The target is Immunity protein 70 from Actinomycetes.

Target sequence: MGLMLFPGDGDVTSPDVSWSYTSFHMFREWLADVEGFTLAEMNGFGGDRAWSSISTTLTPLLDHPDDDGSLTTTQCAVMLPRLEAIIDQFHPEDSDPVLQRRVDDTRQLVTVMKYCLDKGAELLFG

Starting binder: HSAMYYVKWVVRELEAMRGPLSRRQIELVVALVSRFADIGRREGLLDRENMEDLVDAIAELLRRGELRSVETARRSGEEQAEIVKERHDARHR

This is the structural model for those sequences.
């Protein structure tokens, strides 16, 4: 069993996005690389670099446990513009299957976060 | 994990296996899995192998048309929890 991010609205049909814990770690490593920093250097990931030294709106997703907790609707709203910009940076016809997987995961995460905003639900780490 | 996590996981697995579930089928699966997860959490039974076994059992019940009420679905969840507990206890003796 892995990680699922899903809305806390009690609706089994709501959108969700899932990873193995290893794949989620790799997804967050990729996002950090896109944002211009190395996740492994950060507090919580074995490094000593403070999150306050990082300029990204994606901190709520990146500086977060992978097995519990939630993101508020405000946190999702703050993150969405940057996640959408990242999707637009990488085109669907790219031939790199790993990159395509990362972009597809980002696109699905955006879908789930938009749903959370529409319903007024938090995004749960399950 | 919460009960909703397990319910969503099972629904996604069933849909991958056999295609979309009707609204009524989702209702019955929710009832079954919620009851199974409630019991299984207390018994330490919510691992991947047992959840895969649950999916297979539900798929068979749906194929045979044997889930016809919420009450029957909950009872099936209880029965599957007992089956899985017996297998778990046997493996750990």
């Amino acid at each position: 069993m892995g990680l699922m991010l899903f809305p806390g609205d009690g609706d089994v049909t709501s959108p969700d996005v899932s990873w193995s814990y290893t794949s989620f770690h790799m997804f967050r490593e990729w996002l950090a690389d896109v944002e211009g920093f190395t996740l492994a250097e950060m507090n919580g990931f074995g490094g000593d670099r403070a999150w306050s030294s990082i300029s990204t709106t994606l901190t709520p997703l990146l500086d977060h446990p992978d097995d519990d907790g939630s993101l508020t609707t405000t946190q999702c709203a703050v993150m969405l513009p940057r996640l959408e910009a990242i999707i637009d940076q990488f085109h669907p016809e790219d031939s790199d299957p790993v990159l395509q997987r990362r972009v597809d995961d980002t696109r699905q995460l955006v879908t789930v976060m938009k749903y959370c905003l529409d319903k007024g639900a938090e995004l749960l780490f399950g | 994990h919460s009960a909703m996590y397990y319910v969503k996981w099972v629904v996604r697995e069933l849909e991958a296996m056999r295609g979309p579930l009707s609204r009524r089928q989702i209702e019955l699966v929710v009832a079954l899995v919620s009851r199974f997860a409630d019991i299984g959490r207390r018994e330490g039974l919510l691992d991947r192998e047992n959840m895969e076994d649950l999916v297979d059992a539900i798929a068979e019940l749906l194929r045979r048309g044997e889930l016809r009420s919420v009450e029957t679905a909950r009872r099936s969840g209880e029965e599957q929890a007992e089956i899985v507990k017996e297998r778990h206890d046997a493996r750990h003796r």

All structures and all shifts in binding described here are computed, not measured.

The first mutant is V30F, in helix 2 of the starting binder, where the valine rests against target V12. In the prediction, V30F renders the binder about as sticky toward the target as before. The phenylalanine lies against the same V12, and binder I26 now meets that residue too, but the extra hydrophobic bulk seems to add little. The starting binder remains the template, the best design so far, on which each mutant is built.

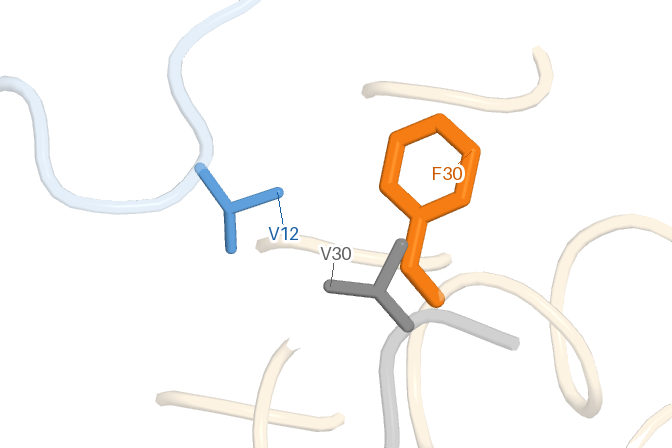
V30F beside target V12, with the old side chain in gray, the new one in orange and the target in blue. Here and below, any dashes link polar atoms that lie close in one sampled model; a bond that most other predictions lack is treated as absent in the text.

Y5V replaces a helix 1 tyrosine that lies against target M1, M4 and G126 and hydrogen bonds to the backbone of target G2. Under this variant, interaction with the target is predicted to be disfavoured. The valine touches only target F6 and G126. Binder R12 also loses its hydrogen bond to the target S14 backbone, and binder V30 leaves target V12. Valine probably lacks both the reach and the hydroxyl that this site uses, and the template keeps Y5.

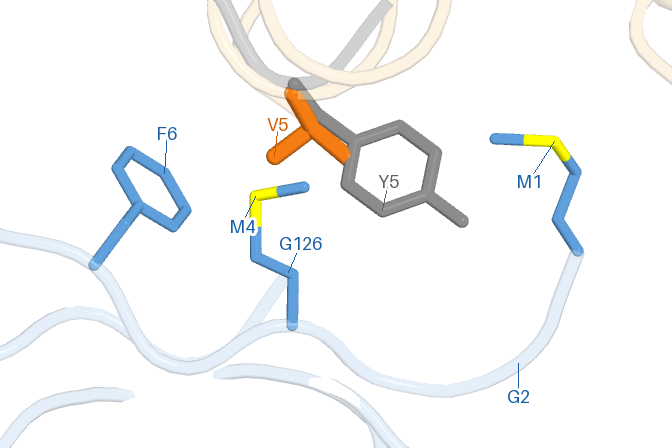
Y5V with target M1, G2, M4, F6 and G126.

K8R alters a helix 1 lysine that lies along target M4, F6 and V12, hydrogen bonds to the backbones of V12 and S14 and the side chain of S14, and forms a salt bridge with D16. The bottom line on K8R is that predicted binding is essentially unaffected. Arginine keeps most of this network, trading the backbone bond to target V12 for one to D11. Binder R12 gains a bond to the target V12 backbone, while binder V11 loses touch with that residue. Either long, positive side chain appears to suit the site, and the template retains lysine.

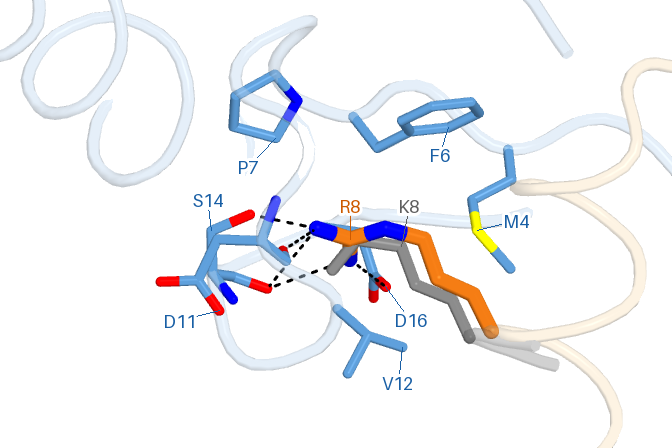
K8R among target M4, F6, D11, V12, S14 and D16.

H1Q changes the binder's first residue, a loop histidine that sits against target G126. Its modelled effect is to leave target engagement comparable to the template's. Glutamine makes the same contact, which suggests that the histidine ring is not needed for it. The change is not carried forward.

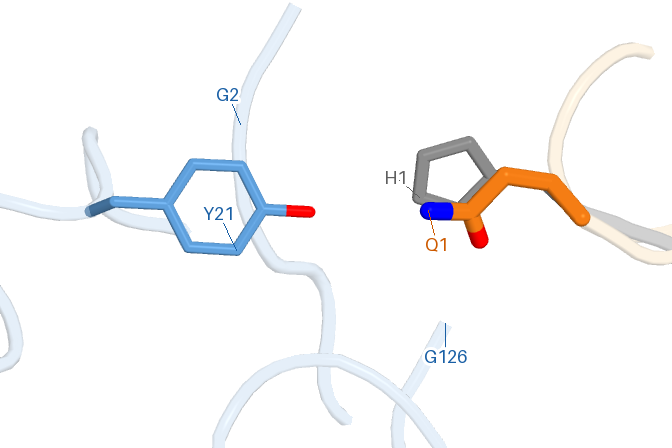
H1Q with target G2, Y21 and G126.

I26A shortens a helix 2 isoleucine that only grazes target V12 and T13. Binding to the target rises, according to the model. The alanine has no consistent contact with the target, so the contacts do not explain the gain. Removing a branched side chain at the rim may give the target loop more room to settle. I26A becomes part of the template.

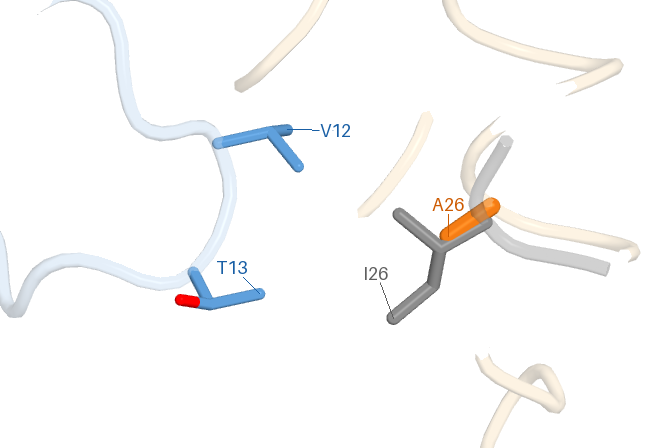
I26A beside target V12 and T13.

R12E reverses the charge of a helix 1 arginine that forms a salt bridge with target D16 and hydrogen bonds to the target S14 backbone. With R12E in place, predicted binding falls sharply. The binder can no longer be placed reliably on the target, so there are no new contacts to read. A glutamate would probably repel D16 and could not donate the arginine's hydrogen bond. The template keeps R12.

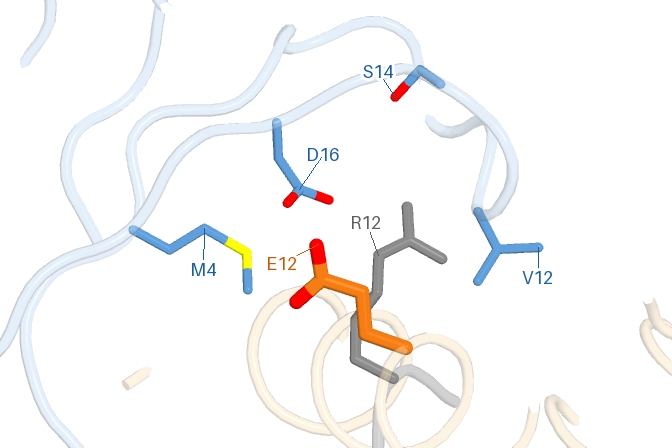
R12E with target M4, V12, S14 and D16.

K8F puts an aromatic ring in place of the lysine that lies against target M4 and F6 and makes polar bonds to V12, S14 and D16. As modelled, K8F renders the binder far less sticky toward the target, and no trustworthy bound arrangement emerges. Phenylalanine might suit the hydrophobic neighbours, but it offers no charge or hydrogen bond donor to the target loop, and its ring may crowd the site. The change is dropped.

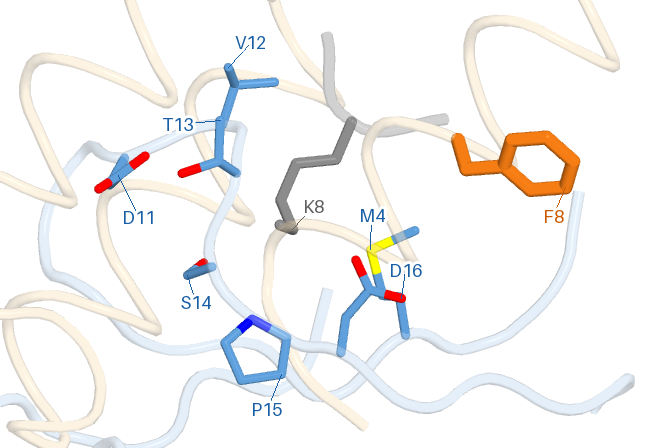
K8F laid onto the template's pose, with target M4, V12, S14 and D16 among the residues drawn.

R12K puts lysine where the binder's arginine pairs with target D16 and bonds to the target S14 backbone. Under this variant, interaction with the target is expected to be disfavoured. The lysine lies against D16, keeps the salt bridge and hydrogen bonds to target S18, but the S14 bond is gone and binder Y5 loses a contact with target F6. Positive charge thus seems to be only part of what arginine's broad guanidinium group provides. The template is unchanged.

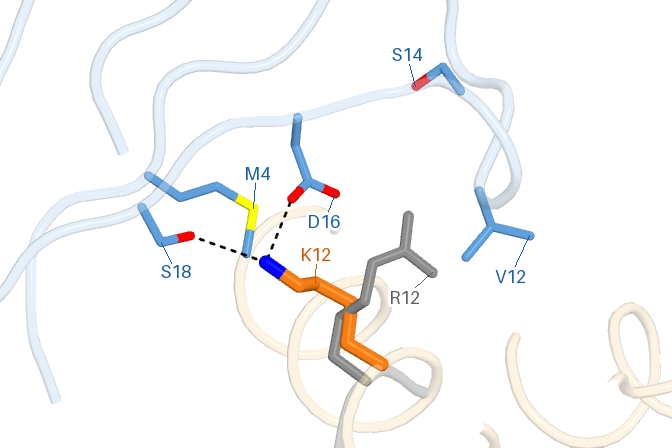
R12K with target M4, V12, S14, D16 and S18.

K8M swaps in an uncharged, flexible side chain of similar length for the lysine that spans target M4, F6, V12, S14 and D16. The bottom line is much poorer predicted binding, with no dependable placement of the binder. Methionine could plausibly mimic the lysine's hydrocarbon stem, so bulk alone is unlikely to explain K8F. Since arginine is tolerated, the likely requirement is a charged, hydrogen bonding tip. K8 stays.

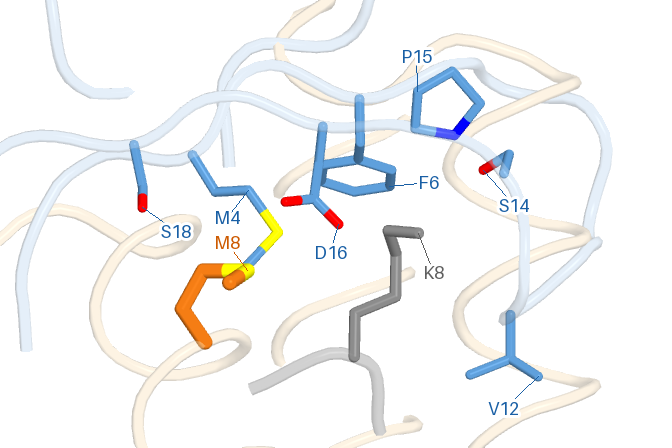
K8M laid onto the template's pose, near target M4, F6, V12, S14 and D16.

V7M lengthens a helix 1 valine that sits against target V12. Computed target engagement improves relative to the template. The methionine only brushes V12, so closer packing does not account for the result. Methionine generally suits a helix better than the beta-branched valine does, and it may steady the helix that carries most of the interface. V7M joins I26A in the template.

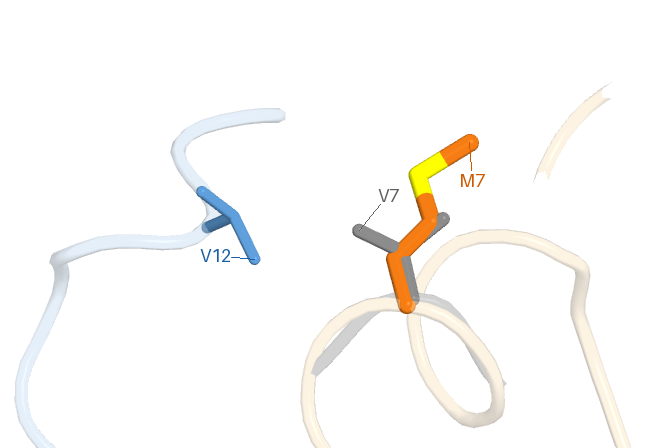
V7M beside target V12.

V11Y, one turn further along helix 1, replaces a valine that makes only glancing contact with target V12 in the current template. Binding to the target rises, per the model. The tyrosine lies against both V12 and T13 of the target, so its larger ring probably covers loop surface that valine cannot reach. The template now carries V7M/V11Y/I26A.

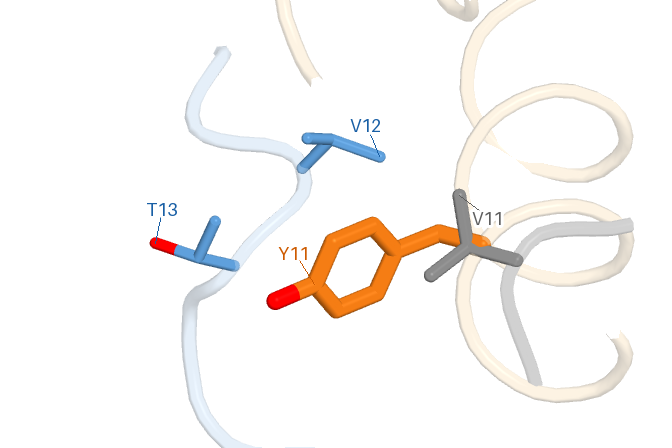
V11Y beside target V12 and T13.

K8F is next made on this updated template, where the lysine still touches target M4 and F6 and bonds to V12, S14 and D16. With K8F in place, predicted binding falls steeply, and again no reliable complex is obtained. The gains at neighbouring binder positions 7 and 11 apparently cannot make up for the lysine's polar network. The template keeps K8.

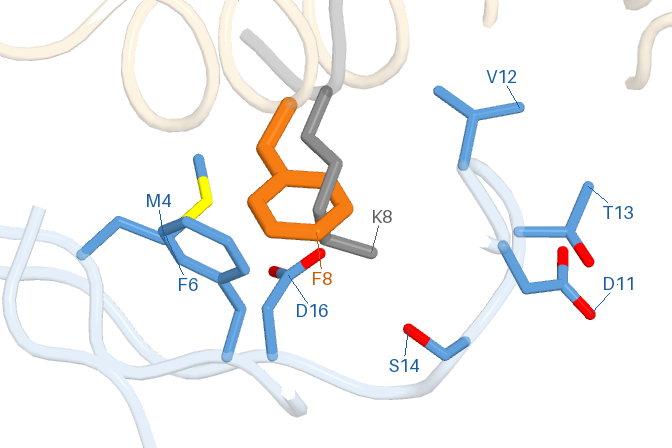
K8F laid onto the updated template's pose, near target M4, F6, V12, S14 and D16.

S2Y enlarges a serine in the binder's opening loop that lightly touches target F6. In the prediction, S2Y renders the binder much less sticky toward the target. The tyrosine finds no lasting partner there, and binder H1 loses its contact with target G126. A bulky ring may displace the start of the chain, although these small differences in contact hardly explain so large a drop. The serine is retained.

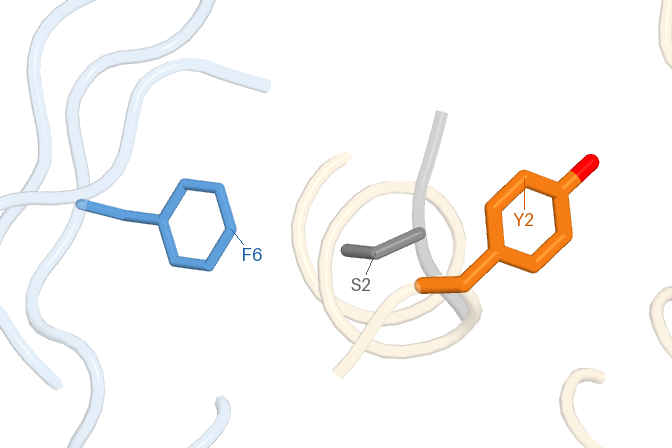
S2Y beside target F6.

Y5A reduces to a methyl group the tyrosine side chain that meets target M1, M4 and G126, at the position that also bonds to the target G2 backbone. Under this variant, interaction is predicted to be strongly disfavoured. Like valine, alanine touches only target F6 and G126, and binder R48 also comes away from target M1. Both mutants suggest that a large side chain is needed to engage the target's first few residues. Y5 stays in the template.

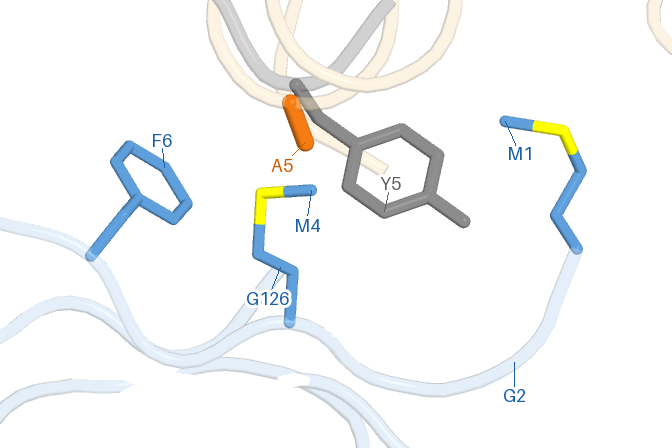
Y5A with target M1, G2, M4, F6 and G126.

R48K changes a helix 3 arginine that leans on target M1. The bottom line on R48K is that modelled binding is about the same. Lysine leans on M1 as well, probably because either side chain offers a hydrocarbon stem to the methionine. The template keeps the arginine.

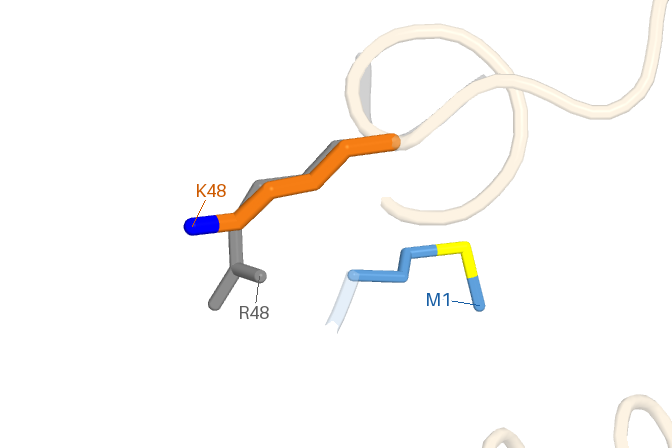
R48K beside target M1.

R12K is now made on the V7M/V11Y/I26A template, where the arginine rests against target D16, forms a salt bridge with it and bonds to the target S14 backbone. Predicted target engagement is reduced relative to the template. The lysine keeps the salt bridge and touches target M4 and D16, but again makes no bond to S14. That loss is common to both R12K mutants, which makes it a likely cause. The change is not kept.

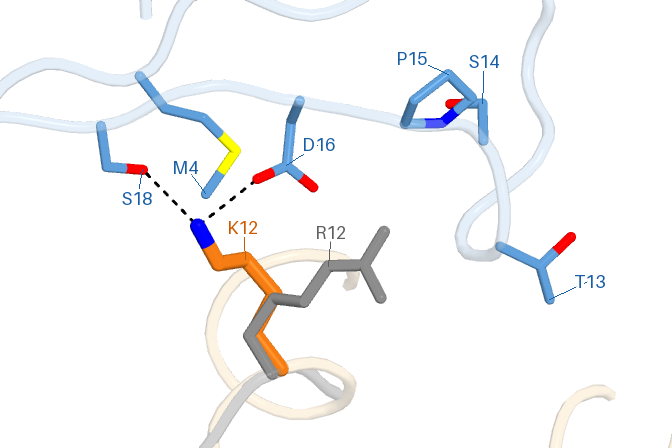
R12K with target M4, S14, D16 and S18 among the residues drawn.

The best design overall is V7M/V11Y/I26A, which is predicted to bind far better than the starting binder and has a confidently modelled interface.

Final binder: HSAMYYMKWVYRELEAMRGPLSRRQAELVVALVSRFADIGRREGLLDRENMEDLVDAIAELLRRGELRSVETARRSGEEQAEIVKERHDARHR

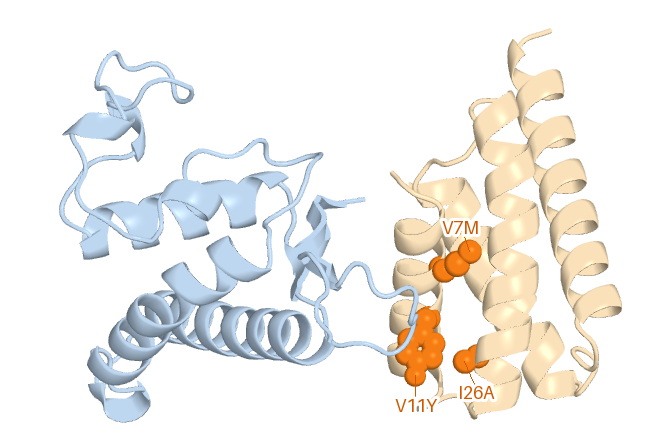
The whole final complex, with the target in pale blue, the binder in pale orange and the side chains of V7M/V11Y/I26A as orange spheres.

The predictions favour a binder whose first helix presents positive, hydrogen bonding side chains to the target loop from V12 to D16. Binder position 8 takes lysine or arginine, and position 12 does best with arginine, which reaches both target D16 and the S14 backbone. Tyrosine is favoured at position 5, against target M1, G2, M4 and G126, and at position 11, over target V12 and T13. Methionine at 7 and alanine at 26 are preferred despite having little or no contact with the target.

Binder M4 covers target F6, G10 and V12, and binder Y6, W9 and M51 surround target M1, but these positions are not varied, so their preferences are unknown. H1Q, V30F and R48K make little predicted difference. The changes to avoid, according to the predictions, are an uncharged hydrophobic residue at 8, a negative charge or, less severely, lysine at 12, a small side chain at 5, and a bulky ring at 2.